# Redesigning an antibody Fv against a DUF433 domain-containing protein

The target is a DUF433 domain-containing protein from Chloroflexota.

Target sequence: MELILEKHIERTPEVRSGKPRIAGRRITVSDIIIWHFRMGLSLEEIAVKYDLSLSAVYAAVSYYFDHKDEIDAEIDAGQLFYEEQKQRSPSLLKEARIFVNGY

Starting antibody Fv, heavy and light variable domains, each numbered sequentially: VH: QVQLVESGGGLVQPGGSLRLSCAASGLTISSYFMNWVRQAPGKGLEWVSVIWPDGKTDYADSVKGRFTISRHNSKNTLYLEMNSLRPEDTAVYYCARADKLLMLGLDVWGQGTTVTVSS VL: DIQLTQSPSSLSASVGDRVTITCQASQDVGFGLNWYQQKPGKAPKLLIYDIDNLQTGVPSRFSASGSGTDFTFTISSLQPEDIATYYCQHTFQGYIIFWTFGGGTKVEIK

Every structure and every binding effect described here was computed, and none was measured.

## Light-chain phenylalanine 31 to leucine, with light-chain tyrosine 95 to asparagine

The design that joined light-chain phenylalanine 31 to leucine (CDR-L1) with light-chain tyrosine 95 to asparagine (CDR-L3) was predicted to behave as a badly compromised binder, so the parent sequence stayed as it was. In the parent, light-chain Phe31 packed against target Ile27, Asp31, Trp35 and Tyr50. Light-chain Tyr95 packed against target Arg38, Ile75 and Asp76, and its backbone hydrogen-bonded to Arg38 and Gln79. Neither replacement could be placed reliably in the model. Both mutations removed an aromatic ring from the interface, which may be why the design fell so far, but the pair does not show which loss mattered more.

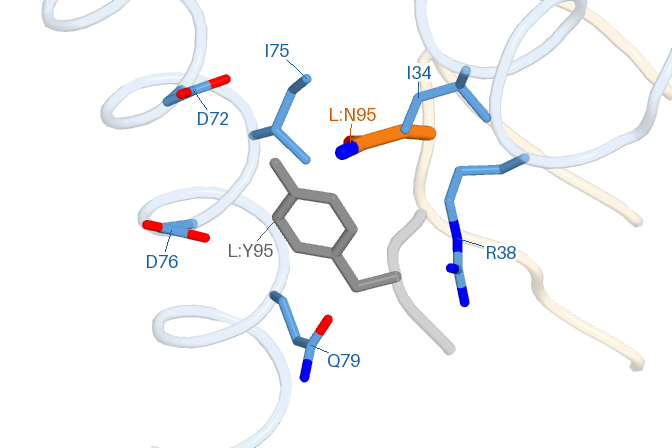
Light-chain tyrosine 95 to asparagine, with the variant laid onto the earlier design's pose: the old side chain is gray, the new one orange, and target residues including Arg38, Ile75, Asp76 and Gln79 are blue. Each close-up shows one of several predicted models, with close polar atoms joined by dashes; the discussion ignores those that don't recur across predictions.

## Light-chain aspartate 28 to asparagine, with light-chain tyrosine 95 to phenylalanine

Relative to the parent sequence, light-chain aspartate 28 to asparagine (CDR-L1) together with light-chain tyrosine 95 to phenylalanine was predicted to disfavor complex formation with the target, and the pair was dropped. Light-chain Asp28 had formed a salt bridge with target Arg26, and asparagine, being neutral, cannot replace it. Phenylalanine kept the ring at position 95 but lost the hydroxyl. The model gave no dependable position for either new side chain. The lost charge pairing is a plausible contributor, though the change at 95 came with it and the two cannot be separated.

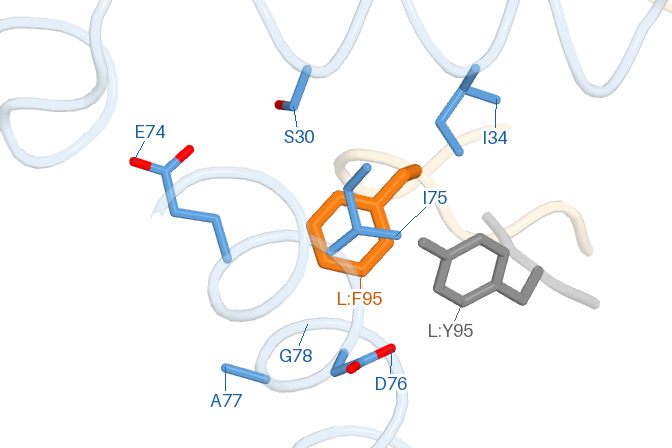
Light-chain tyrosine 95 to phenylalanine, with the variant laid onto the earlier design's pose, near target Ser30, Ile34, Glu74, Ile75 and Asp76.

## Light-chain isoleucine 97 to asparagine

Computed binding strength for light-chain isoleucine 97 to asparagine (CDR-L3) seemed level with that of the parent sequence, which was kept. Light-chain Ile97 had made only marginal contact with target Met39. Asn97 instead packed against target Tyr82 and hydrogen-bonded to it through its backbone. The whole pose shifted: heavy-chain Leu101 gained a backbone hydrogen bond to target Lys49, while light-chain Gln93 lost its contacts with Trp35 and Met39, and light-chain Tyr95 lost its backbone hydrogen bond to Arg38. The gains and losses may simply have offset one another.

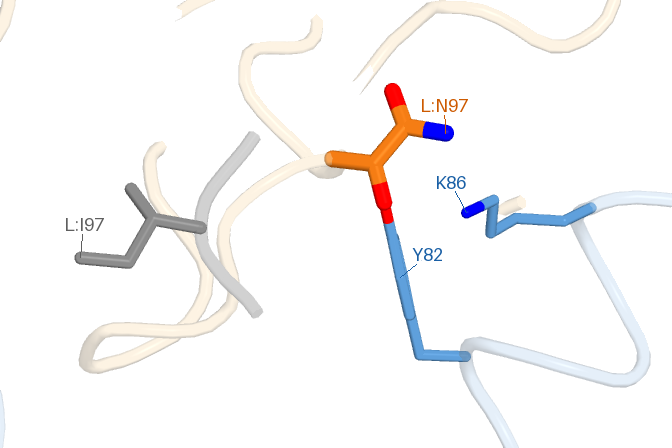
Light-chain isoleucine 97 to asparagine, with the old binder laid onto the new pose, near target Tyr82 and Lys86.

## Light-chain glycine 94 to asparagine

The design carrying light-chain glycine 94 to asparagine (CDR-L3) was predicted to behave as an improved binder and became the new parent sequence. Light-chain Gly94, with no side chain, had only grazed target Ile34 and Arg38, whereas Asn94 packed against target Gly78. The pose moved as well. Heavy-chain Lys100 now packed against Met39, heavy-chain Leu101 gained a backbone hydrogen bond to Lys49, and light-chain Phe92 reached Ile34. In exchange, light-chain Gln93 lost its contacts with Trp35 and Met39, and light-chain Phe31 lost its packing on Asp31. The added side chain probably helped by filling space that glycine left empty, though the shift in pose may have contributed too.

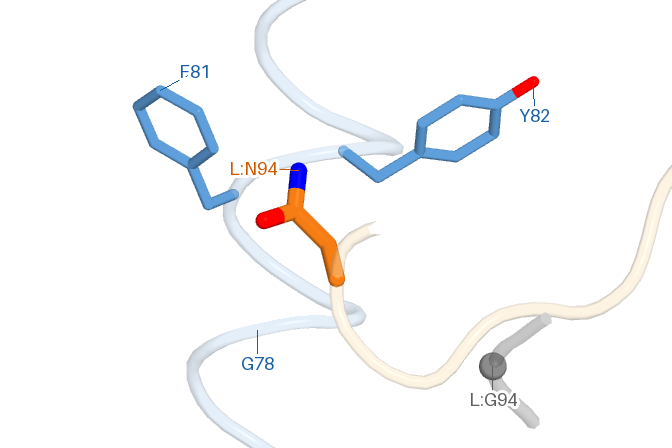
Light-chain glycine 94 to asparagine, with the old binder laid onto the new pose, near target Gly78, Phe81 and Tyr82.

## Heavy-chain leucine 104 to phenylalanine

Relative to the parent sequence, heavy-chain leucine 104 to phenylalanine (CDR-H3) was predicted to disfavor complex formation strongly, and it was not kept. Heavy-chain Leu104 had packed against target Met39. The new phenylalanine is just as hydrophobic in character, yet the model could not settle where it sat. Since greasiness was preserved, size is the likelier problem: the space beside Met39 may not admit a bulkier side chain.

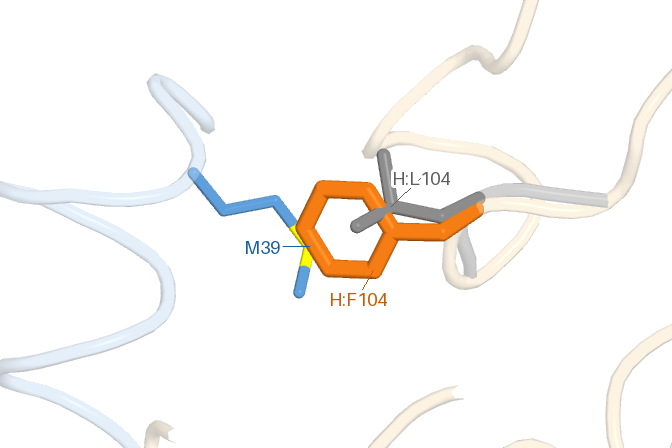
Heavy-chain leucine 104 to phenylalanine, with the variant laid onto the earlier design's pose, near target Met39.

## Light-chain phenylalanine 92 to tyrosine

Computed binding strength for light-chain phenylalanine 92 to tyrosine (CDR-L3) seemed higher than for the parent sequence, and the mutation was carried forward. Light-chain Phe92 had packed against target Ile34 and Trp35. Tyr92 kept both contacts, also packed against target Asp31 and formed a hydrogen bond with it. Light-chain Gln27 gained packing on Phe81 as well. The likely benefit is that tyrosine retains the aromatic ring for the hydrophobic neighbors and adds a polar group suited to the nearby aspartate.

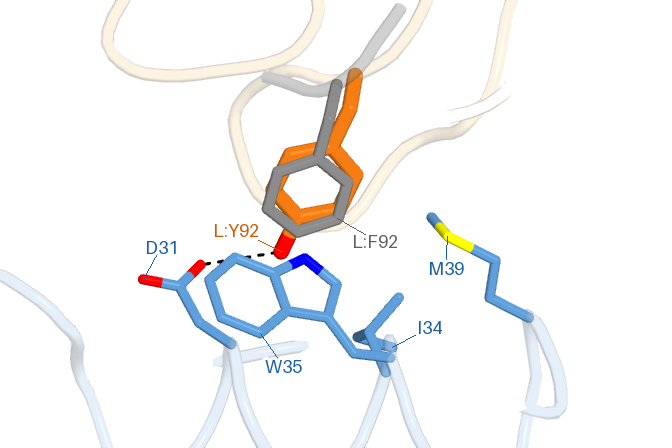
Light-chain phenylalanine 92 to tyrosine, near target Asp31, Ile34, Trp35 and Met39.

## Light-chain tyrosine 95 to leucine, with light-chain isoleucine 96 to phenylalanine

The design with light-chain tyrosine 95 to leucine and light-chain isoleucine 96 to phenylalanine, neighbors in CDR-L3, was predicted to behave as a severely compromised binder, and the parent sequence stood. In this parent, light-chain Tyr95 hydrogen-bonded to target Thr28 and packed against Ser30, Asp31, Ile34, Glu74 and Ile75. Leu95 kept only the packing on Ser30, Ile34 and Ile75. Phe96 retained the packing on Gln79 and Tyr82 that Ile96 had made, although the pose shifted. The contacts lost at 95 offer the more visible explanation, but the larger residue at 96 cannot be cleared of blame.

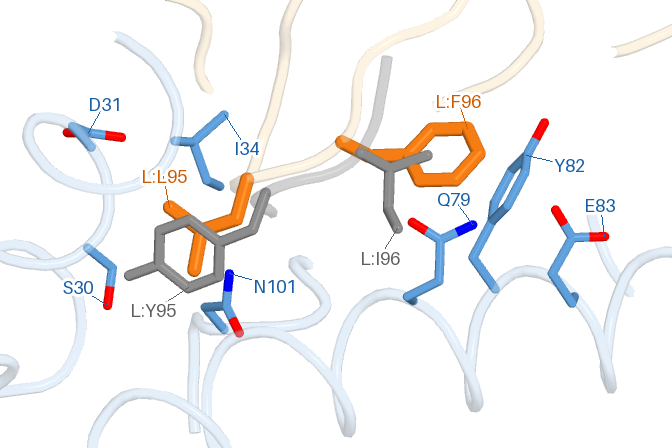
Light-chain tyrosine 95 to leucine and isoleucine 96 to phenylalanine, near target residues including Ser30, Asp31, Ile34, Gln79 and Tyr82.

## Heavy-chain leucine 101 to methionine, with light-chain tyrosine 95 to glutamate

Relative to the parent sequence, heavy-chain leucine 101 to methionine (CDR-H3) with light-chain tyrosine 95 to glutamate was predicted to disfavor complex formation, and neither mutation was kept. Heavy-chain Met101 preserved every listed contact of Leu101: packing on target Leu41 and Glu45, and the backbone hydrogen bond to Lys49. Light-chain Glu95 gained salt bridges with target Arg16 and Lys19, but it lost the hydrogen bond to Thr28 and much of tyrosine's packing, and it placed a negative charge close to Asp31. Light-chain Gln27 also lost its packing on Phe81. The new salt bridges may not have repaid those costs, though the pair was never split.

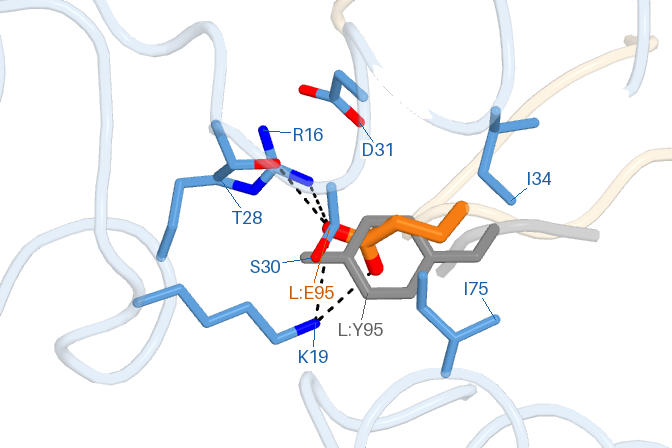
Light-chain tyrosine 95 to glutamate, near target Arg16, Lys19, Thr28, Asp31 and Ile34.

## Light-chain tyrosine 95 to lysine

Computed binding strength for light-chain tyrosine 95 to lysine, tested alone, seemed far lower than for the parent sequence, which was retained. Lys95 still packed against target Ile34 and Ile75, formed a salt bridge with Asp72 and made a backbone hydrogen bond to Arg38. It gave up the hydrogen bond to Thr28 and the packing on Ser30, Asp31 and Glu74. The shifted pose brought light-chain Phe31 onto Arg26 and Asp31, but it cost heavy-chain Leu101 its packing on Glu45 and light-chain Ile97 its packing on Met39. A flexible charged chain is probably a poor substitute for an aromatic ring here, even with a new salt bridge.

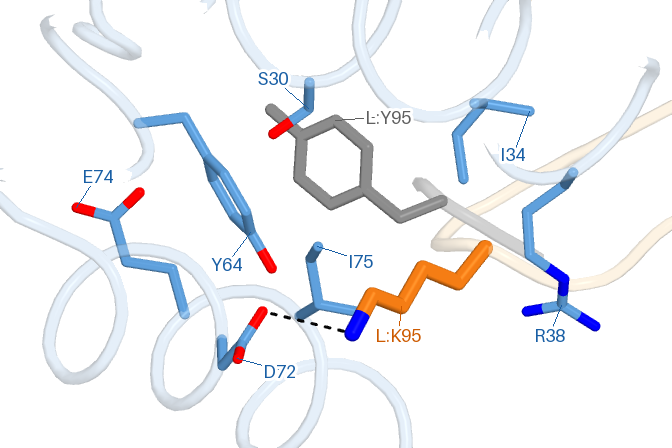
Light-chain tyrosine 95 to lysine, near target residues including Ser30, Ile34, Arg38, Asp72 and Ile75.

## Heavy-chain leucine 104 to arginine

The design with heavy-chain leucine 104 to arginine was predicted to behave as a severely compromised binder, and the parent sequence was unchanged. The packing of heavy-chain Leu104 on target Met39 was again the contact at stake, and the arginine had no trustworthy position in the model. Like phenylalanine, arginine is larger than leucine, which fits the idea of limited room. It also brings a positive charge to a hydrophobic contact.

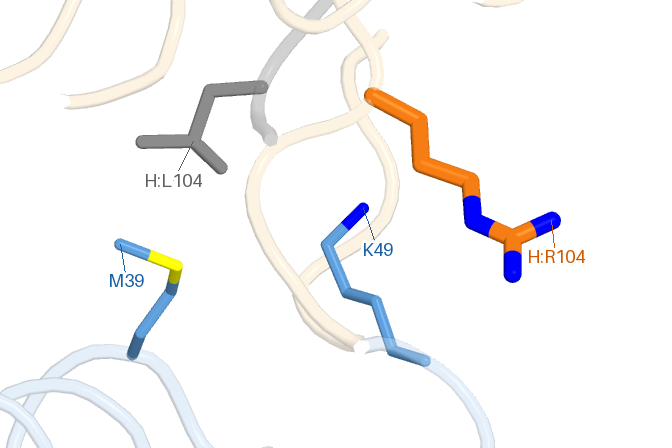
Heavy-chain leucine 104 to arginine, with the variant laid onto the earlier design's pose, near target Met39 and Lys49.

## Light-chain glutamine 27 to valine, with light-chain tyrosine 95 to histidine

Relative to the parent sequence, light-chain glutamine 27 to valine (CDR-L1) with light-chain tyrosine 95 to histidine was predicted to disfavor complex formation, and the pair was set aside. Val27 lost the packing on target Phe81 that Gln27 had made. His95 kept its packing on Ile34 and Ile75 but lost the hydrogen bond to Thr28 and the contacts with Ser30, Asp31 and Glu74. Light-chain Asn94 gained a hydrogen bond to Arg16 as the pose shifted, while heavy-chain Lys64 came close to the like-charged Lys86. Histidine's smaller ring may have covered too little of the surface, but two mutations were in play.

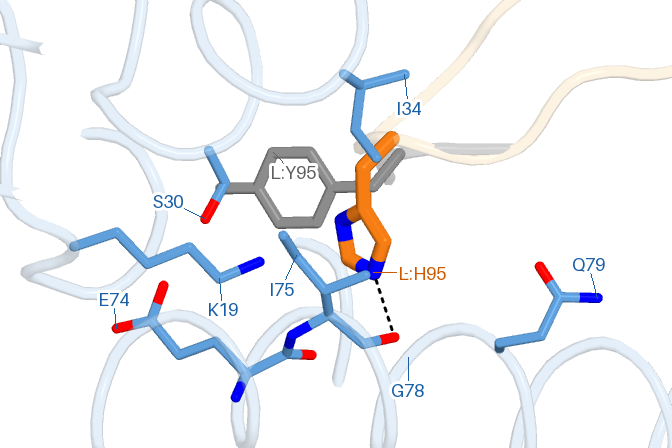
Light-chain tyrosine 95 to histidine, near target residues including Lys19, Ser30, Ile34, Glu74 and Ile75.

## Light-chain glutamine 27 to threonine

Computed binding strength for light-chain glutamine 27 to threonine seemed level with that of the parent sequence, which was kept. Thr27 made no lasting contact with the target, so the packing of Gln27 on target Phe81 was lost, and the pose shifted somewhat. That contact therefore appears dispensable. This hints that histidine 95 did more of the harm in the preceding pair, although valine and threonine are not interchangeable.

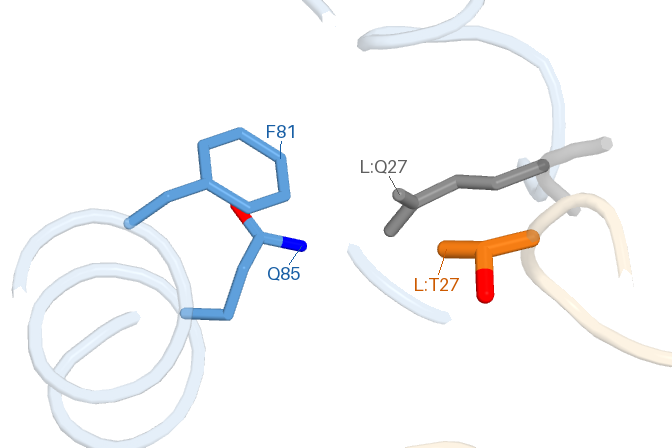
Light-chain glutamine 27 to threonine, near target Phe81 and Gln85.

## Light-chain tyrosine 92 to aspartate

The design with light-chain tyrosine 92 to aspartate was predicted to behave as a severely compromised binder, and Tyr92 stayed. That tyrosine had hydrogen-bonded to target Asp31 and packed against Asp31, Ile34 and Trp35. The model could not place Asp92 with any confidence. The mutation removed the ring and set a negative charge where the target already has one, so lost packing and repulsion are both likely causes.

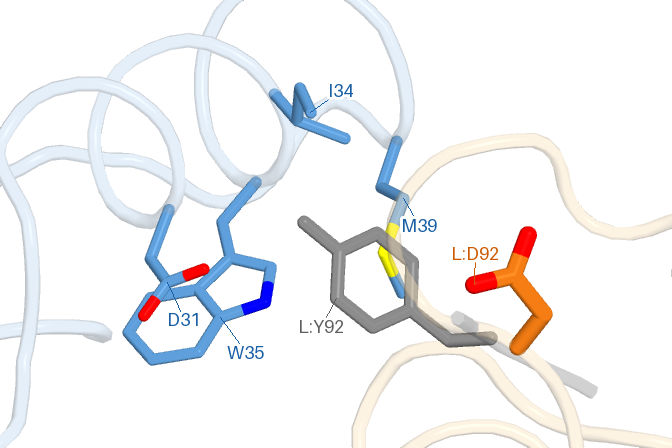
Light-chain tyrosine 92 to aspartate, near target Asp31, Ile34, Trp35 and Met39.

## Heavy-chain lysine 56 to glycine, with heavy-chain leucine 101 to tyrosine

Relative to the parent sequence, heavy-chain lysine 56 to glycine (CDR-H2) with heavy-chain leucine 101 to tyrosine was predicted to disfavor complex formation, and both were rejected. Removing heavy-chain Lys56 took a positive charge away from target Arg38, which might have been expected to help. Tyr101 kept the packing on target Leu41 and Glu45 and added a hydrogen bond to Glu45, but the backbone hydrogen bond to Lys49 disappeared. That loss may have contributed, though the contacts do not settle which mutation was responsible.

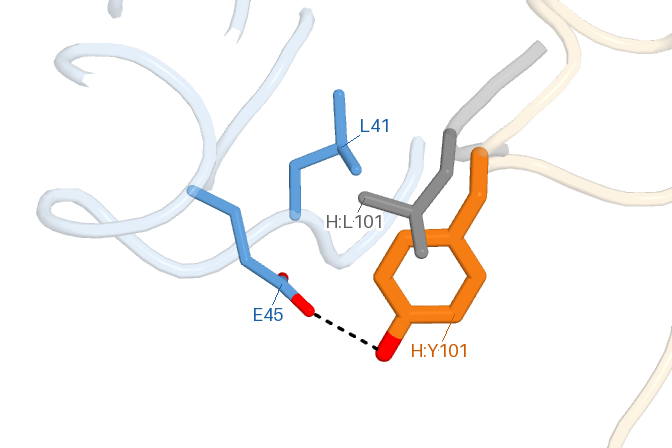
Heavy-chain leucine 101 to tyrosine, near target Leu41 and Glu45.

## Light-chain glycine 30 to aspartate, with light-chain isoleucine 97 to leucine

Computed binding strength for light-chain glycine 30 to aspartate (CDR-L1) with light-chain isoleucine 97 to leucine (CDR-L3) seemed higher than for the parent sequence, and both mutations were carried forward. Light-chain Gly30 had made no steady contact with the target. Asp30 packed against target Arg16 and formed salt bridges with Arg16 and Arg26. Leu97 kept the packing on Met39 that Ile97 had made. The new opposite-charge pairing is the likelier source of the gain, but leucine's share was not isolated.

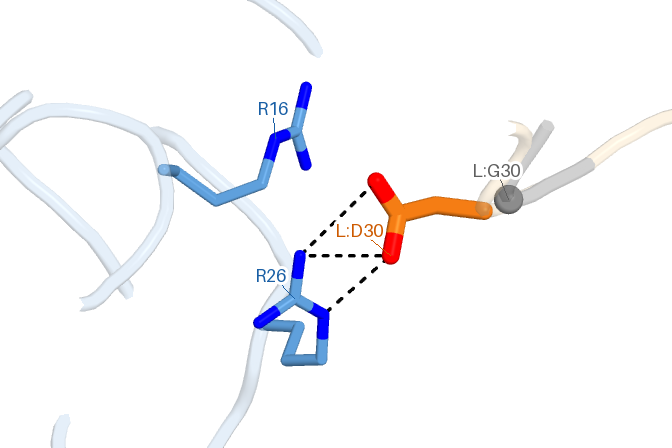
Light-chain glycine 30 to aspartate, near target Arg16 and Arg26.

## Heavy-chain leucine 102 to lysine, with light-chain isoleucine 96 to threonine

The design with heavy-chain leucine 102 to lysine (CDR-H3) and light-chain isoleucine 96 to threonine (CDR-L3) was predicted to behave as an improved binder, and both mutations were kept. Heavy-chain Lys102 touched target Lys49 as slightly as Leu102 had. Light-chain Thr96 held its packing on target Tyr82 but lost that on Gln79, while light-chain Tyr95 gained packing on Lys19. These small changes do not clearly explain the improvement.

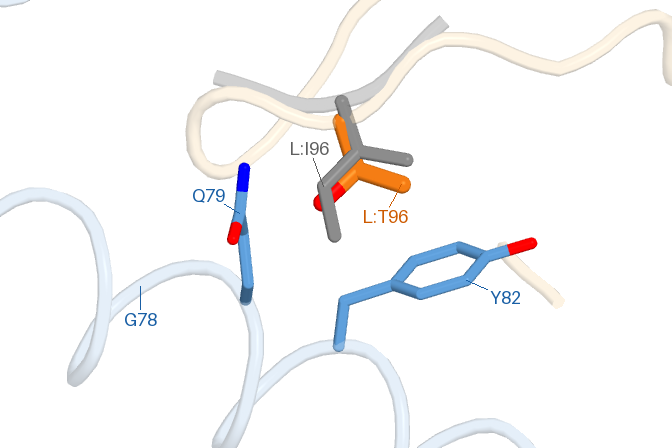
Light-chain isoleucine 96 to threonine, near target Gly78, Gln79 and Tyr82.

## The overall best design

This last design was the overall best, and its predicted binding was far better than that of the starting Fv. It carried light-chain Asp30, Tyr92, Asn94, Thr96 and Leu97, and heavy-chain Lys102.

Final antibody Fv, heavy and light variable domains: VH: QVQLVESGGGLVQPGGSLRLSCAASGLTISSYFMNWVRQAPGKGLEWVSVIWPDGKTDYADSVKGRFTISRHNSKNTLYLEMNSLRPEDTAVYYCARADKLKMLGLDVWGQGTTVTVSS VL: DIQLTQSPSSLSASVGDRVTITCQASQDVDFGLNWYQQKPGKAPKLLIYDIDNLQTGVPSRFSASGSGTDFTFTISSLQPEDIATYYCQHTYQNYTLFWTFGGGTKVEIK

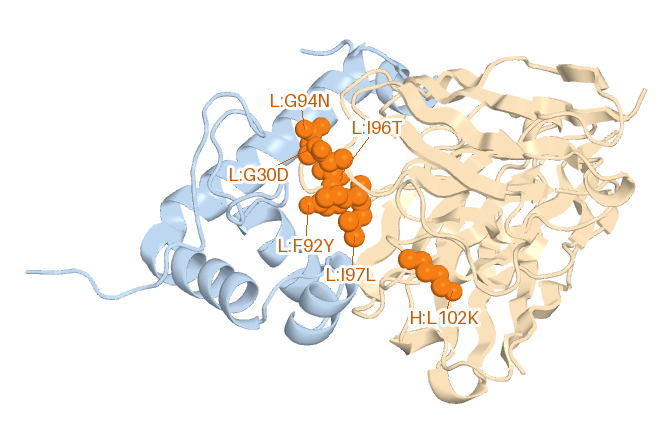
The whole final complex, with the target in pale blue, the binder in pale orange, and the side chains that differ from the start shown as orange spheres.

## What this target wants from a binder

The predictions favored aromatic side chains from CDR-L3 against the target surface around Asp31, Ile34 and Ile75. Light-chain position 95 called for tyrosine: asparagine, phenylalanine, leucine, glutamate, lysine and histidine all accompanied losses, although only lysine was tested alone. At light-chain position 92, a ring with a hydroxyl looked best, phenylalanine was workable, and aspartate, facing target Asp31, was to be avoided.

Beside target Met39, heavy-chain position 104 favored leucine, since both larger replacements were predicted to be very costly. Light-chain position 94 favored asparagine over glycine.

The target's basic residues appeared to reward acidic partners. Light-chain Asp30 paired with Arg16 and Arg26, and light-chain Asp50 paired with Lys49 in the final model, though the first arrived with another mutation and the second was never varied. Charge did not rescue position 95, where salt bridges failed to make up for the missing tyrosine.

Light-chain position 27 seemed tolerant, at least of threonine. Light-chain position 97 accepted asparagine without a predicted change in the starting background, and leucine within an improved pair. The separate contributions of heavy-chain positions 56, 101 and 102 and light-chain positions 28, 31 and 96 remain open, because each was changed only alongside another residue.